Biochemist: The target is bacterial glutamate 5-kinase: MNTQKAKRIVVKVGSSLVTNNGEGLDRAAIGMWAEQMAALLASGHEVLMVSSGAIAEGMQRLGWSKRPTEIHQLQAAAAVGQMGLVQVYESCFARFNLRSAQVLLTNADLAHAERNANAKATLDTLLKLGVVPIINENDTVVTDEIKFGDNDSLAALVTNLIHADLLVILTDQGGLFTADPRQDASATLLSDATAGDPALEKMAGGAASELSKGGMLTKVLAAKVAAQTGAATVIASGREPQVLTRLMSGEKIGTCLTAA

The starting nanobody, numbered sequentially along its chain, is: EVQLLESGGGEVQPGGSLRLSCAASGFTFSDSFMSWYRQAPGKQREWVSTITPSGGTIYAESVKGRFTISRDNAKNTLYLQMSSLRAEDTAVYYCAKIIFDGRGRFDEGFAYWGQGTLVTVKP

Structural biologist: Every structure and binding outcome here is a computed prediction, not a measurement.

Biochemist: Is P53L in the binder harmful or helpful?

Structural biologist: Harmful, the prediction suggests. In CDR2, proline rests against target E35. Leucine makes a backbone hydrogen bond there and reaches target F96, but the binder loses hydrogen bonds to target Q242 and S249, and a contact with A42. Proline's rigidity may help position the loop.

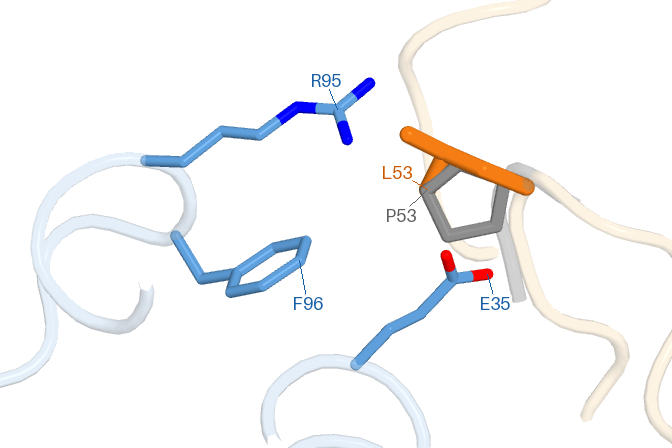
P53L beside target E35, R95 and F96, with the old side chain gray, the new one orange and target residues blue. Dashes in these pictures mark polar contacts in a single prediction; the discussion ignores those that don't recur across predictions.

Biochemist: Where does Y59R stand relative to the working design?

Structural biologist: Ahead in predicted binding, so it is carried forward. This CDR2 residue keeps its backbone hydrogen bond to target Q4 and adds one to S249, which binder K64 releases. Both bonds use the backbone, so the arginine side chain's role is unclear.

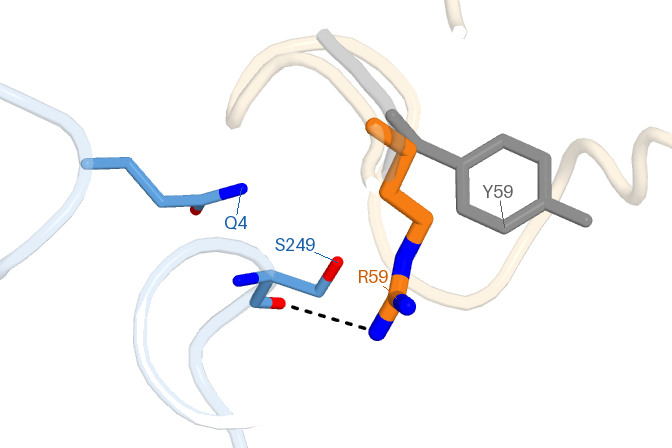
Y59R with target Q4 and S249.

Biochemist: I'm thinking about E108Y. Worth it?

Structural biologist: Not for binding; little change is expected, so E108 stays. Neither side chain at this CDR3 position holds a lasting contact with the target. Elsewhere, the binder gains contacts with target M32 and G130 and loses one with A42.

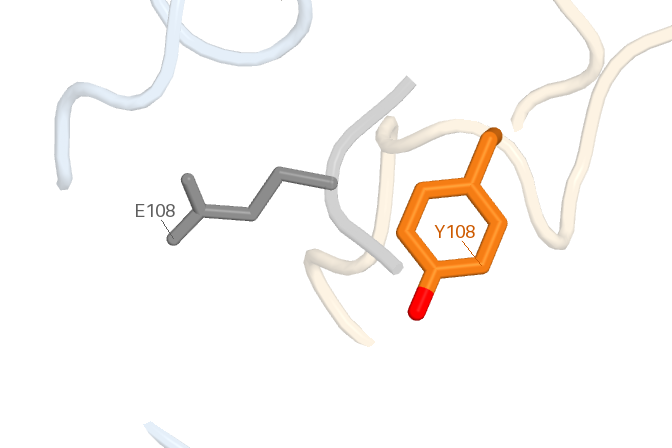
E108Y, with the old binder laid onto the new pose and no target residue near enough to draw.

Biochemist: Does P53F+R59Y help or harm?

Structural biologist: It harms predicted binding greatly. Binder F53 lies against target E35, R95 and F96, while Y59 keeps the backbone bond to target S249 but loses Q4. Undoing the earlier gain at 59 and replacing the rigid proline may both contribute.

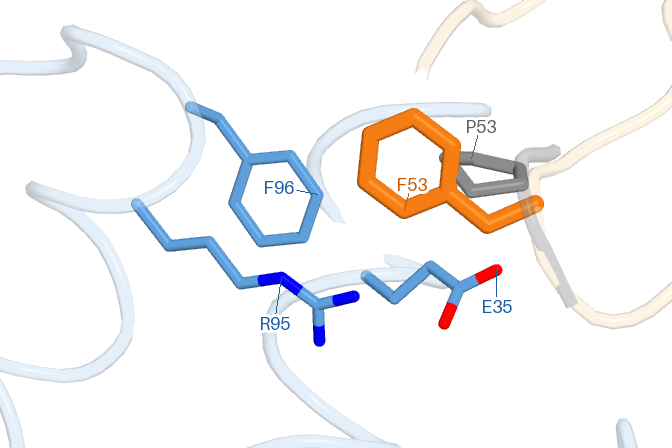
P53F with target E35, R95 and F96.

Biochemist: How does F33L compare with the working design?

Structural biologist: It is predicted to come out ahead, and is kept. In CDR1, phenylalanine spans target E35, A38, A39 and F96; leucine touches just the alanines. Binder T50, P53 and S54 now settle against target A39, F96 and M32, respectively. Alanines leave a shallow hydrophobic surface on a helix, and a less bulky partner may let its neighbours approach.

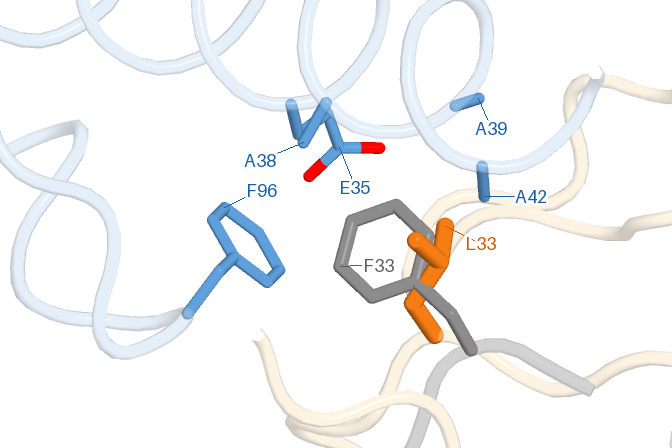
F33L with target E35, A38, A39, A42 and F96.

Biochemist: Is P53K+F100K worth making?

Structural biologist: Probably not; binding is predicted to fall sharply, and no reliable bound arrangement emerges. Binder P53 ordinarily meets target E35 and F96, while F100 in CDR3 nestles among target A38, L41, A42, F96 and L98. Burying a charge in that hydrophobic patch is plausibly costly, but this mutant cannot separate the two lysines' effects.

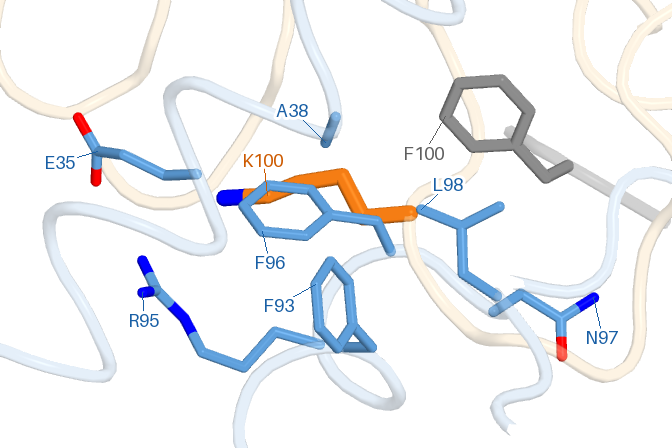
F100K laid onto the earlier design's pose, near target A38, F96, N97 and L98.

Biochemist: Is P53N helpful or harmful?

Structural biologist: Harmful, as modelled. Asparagine still touches target E35 but gives up F96, and binder R59 loses its backbone bond to target Q4. With both leucine and asparagine falling short, I infer that proline's shape matters more than hydrophobicity alone.

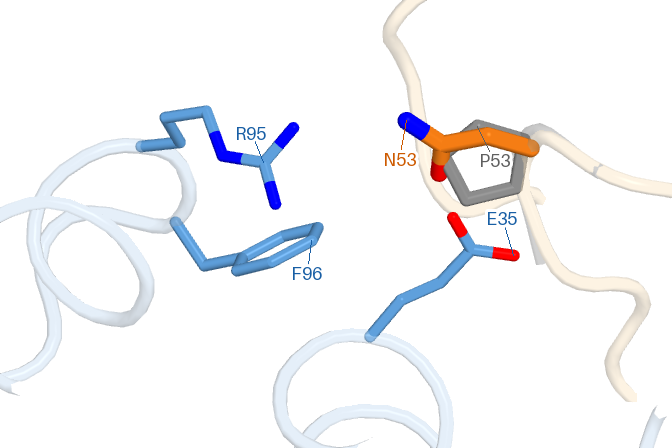
P53N with target E35, R95 and F96.

Biochemist: Where does L33V stand against the working design?

Structural biologist: Behind it, by prediction. Valine retains target A38 and A39 and adds F96. Despite other new contacts, binder S54 leaves target M32, and binder F100 loses its backbone bond to target N97. The shorter, beta-branched side chain may seat the surrounding loops less well.

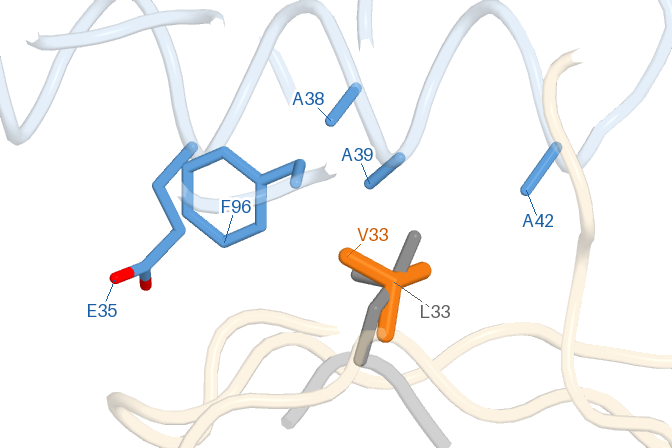
L33V with target E35, A38, A39, A42 and F96.

Biochemist: Would G56L be worthwhile?

Structural biologist: Probably not; weaker binding is expected. This CDR2 glycine only grazes target Q242 and T245. Leucine presses against both, but the binder shifts, gaining a bond to target L41 while losing contacts with A39, M32 and S249. The added bulk seems to displace the rest of the interface.

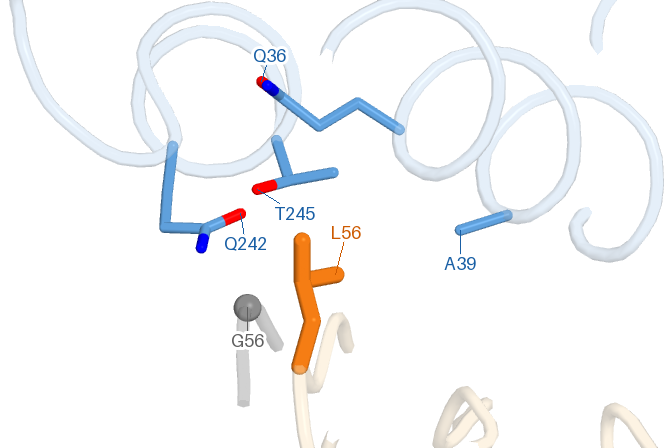
G56L with target Q36, A39, Q242 and T245.

Biochemist: Is D31Q+D101N harmful or helpful?

Structural biologist: Helpful, according to the prediction, and both join the working design. Position 31 in CDR1 skims target R95 and F96 before and after. Position 101 in CDR3 goes from brushing target N97 and R99 to brushing only N97. Backbone bonds from binder R59 to target Q4 and binder F100 to target N97 disappear. Two negative charges are removed, but the contacts don't explain the gain, and neither substitution can be credited alone.

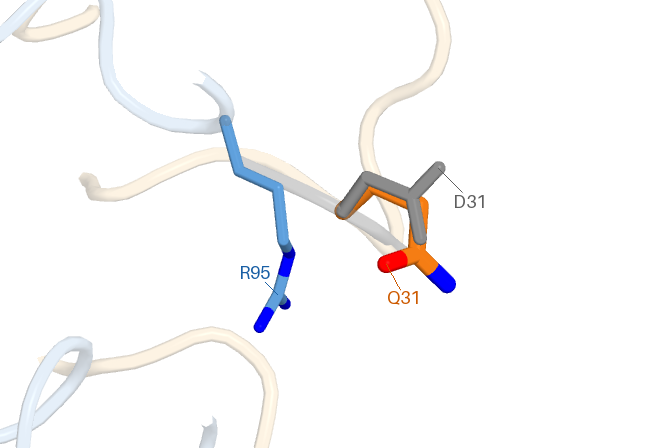
D31Q with target R95.

Biochemist: Where does the reversal L33F stand now?

Structural biologist: Behind the working design in computed binding. The ring regains target E35 and F96, and some contacts form elsewhere, but binder T50, P53 and S54 lose the packing they gain with leucine. That supports the idea that bulk here holds the neighbours away.

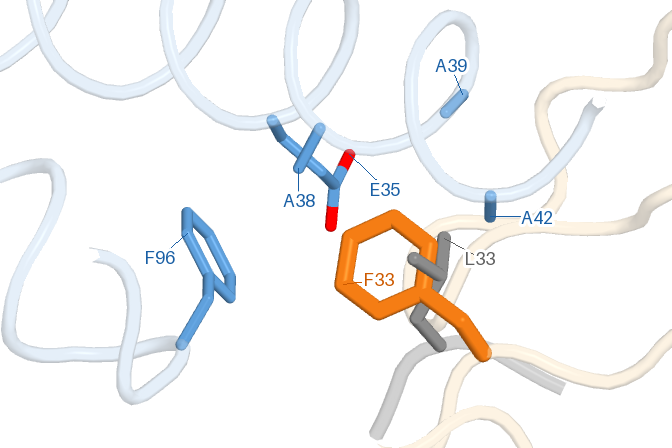
L33F with target E35, A38, A39, A42 and F96.

Biochemist: What about F100P? Worth it?

Structural biologist: Probably not; a large drop in binding is predicted. Of the hydrophobic patch that phenylalanine covers, proline reaches only target L98. Binder I99 and G102 also lose their backbone bonds to target N97. Proline likely both leaves the patch uncovered and bends CDR3 out of register.

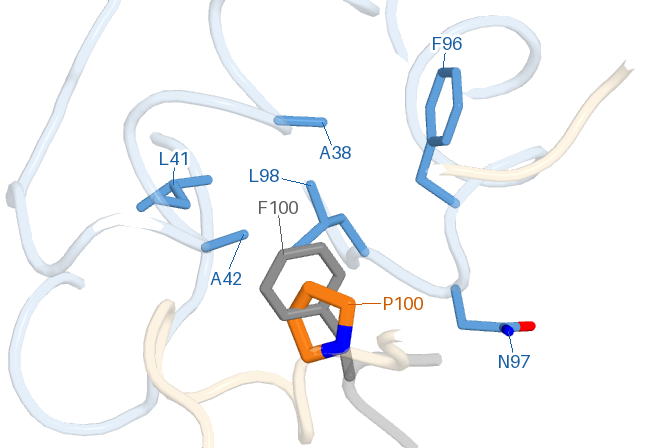
F100P with target A38, L41, A42, F96, N97 and L98.

Biochemist: Does G102Y harm or help?

Structural biologist: It harms modelled binding. Tyrosine in CDR3 spreads over target L98, R99, L129, G130 and V131, and bonds to the backbone of R99 and G130. However, glycine's backbone pairing with target N97 goes, as does binder I99's bond to that residue, although binder F100 gains one. Glycine may allow a loop shape worth more than the extra packing.

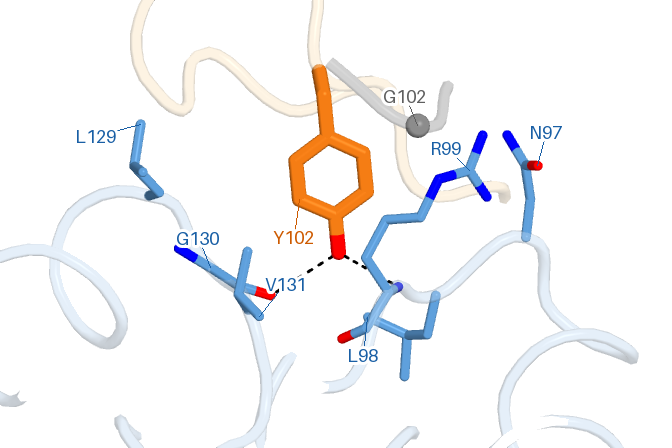
G102Y, with the old binder laid onto the new pose, near target N97, L98, R99, L129, G130 and V131.

Biochemist: Where does L33D sit relative to the working design?

Structural biologist: Far behind in the prediction, which cannot place the binder with confidence. Leucine covers target A38 and A39, whose methyl groups offer a carboxylate nothing in return for shedding water. Repulsion from nearby target E35 may add to the cost.

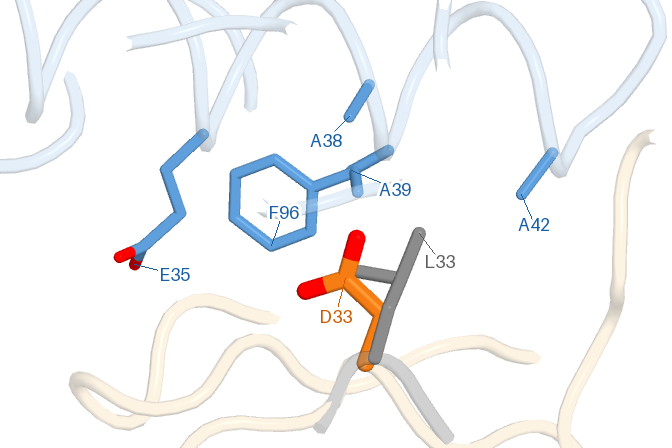
L33D laid onto the earlier design's pose, near target E35, A38, A39, A42 and F96.

Biochemist: Is S54T+F100W worth a try?

Structural biologist: Probably not; binding is expected to weaken. In CDR2, threonine preserves serine's contacts with target M32 and E35 and adds a hydrogen bond to Q242. Tryptophan retains target L41, A42 and L98, but trades packing against A38 and F96 for contact with N97 and a bond to F96's backbone. Binder I99 and G102 lose their bonds to target N97. The larger ring may fit poorly, though neither substitution is tested alone.

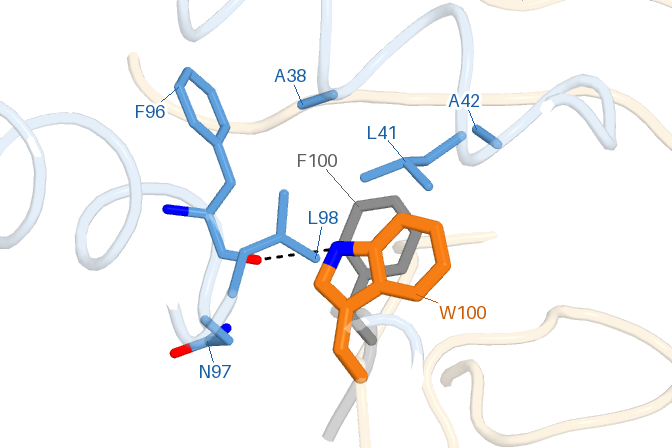
F100W with target A38, L41, A42, F96, N97 and L98.

Biochemist: Is T57Y+N101F harmful or helpful?

Structural biologist: Neither, apparently; predicted binding is about level, so the working design stays. Position 57 in CDR2 keeps its backbone bond to target S249. Where binder N101 only brushes target N97, F101 bonds to it through the backbone and lies against target L98, R99 and G130. Binder G102 loses its pairing with target N97, perhaps offsetting those gains.

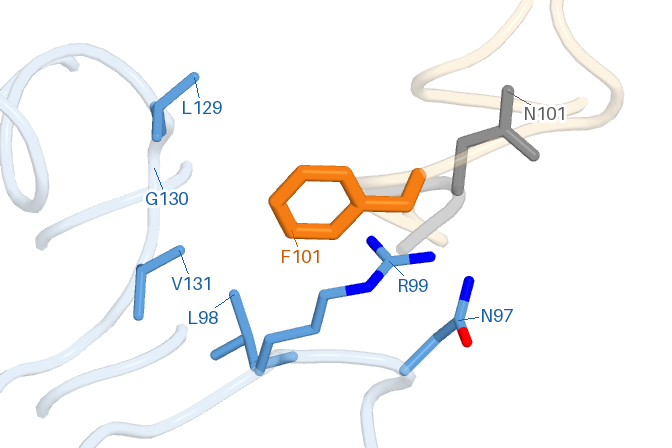
N101F with target N97, L98, R99, L129, G130 and V131.

Biochemist: Which design is best overall?

Structural biologist: The one carrying D31Q+F33L+Y59R+D101N, which has a confidently modelled interface and is predicted to bind far better than the start: EVQLLESGGGEVQPGGSLRLSCAASGFTFSQSLMSWYRQAPGKQREWVSTITPSGGTIRAESVKGRFTISRDNAKNTLYLQMSSLRAEDTAVYYCAKIIFNGRGRFDEGFAYWGQGTLVTVKP

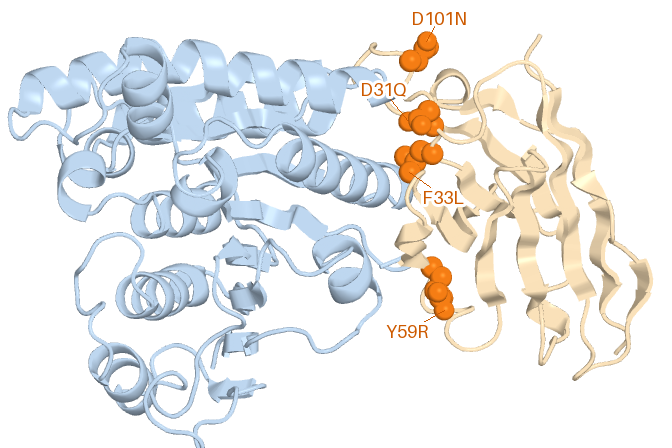
The whole final complex, with the target pale blue, the binder pale orange and side chains that differ from the start as orange spheres.

Biochemist: So what does this target want from a binder?

Structural biologist: The predictions favor well-fitted hydrophobic side chains at the centre: binder L33 over target A38 and A39, and binder F100 among target A38, L41, A42, F96 and L98. Beside them, they favor proline at binder 53 and glycine at 56 and 102. They also prefer binder R59 and the pair Q31 and N101, for less certain reasons.

Around that centre, the modelled interface uses small hydroxyl side chains, binder T52 and S54, to hydrogen bond with target E35. The backbones of binder I99 and G102 hold target N97, and binder T57 and K64 bond to target S249. Binder Y37 and I98 meet target A42, while binder W47 and I58 meet target S43, though no mutant probes those four positions.

The predictions argue against charge in the hydrophobic centre, a larger or smaller residue at binder 33, proline at 100, and bulk in place of those glycines. Extra contacts tend to bring no predicted benefit when they cost the loops their existing packing and backbone bonds.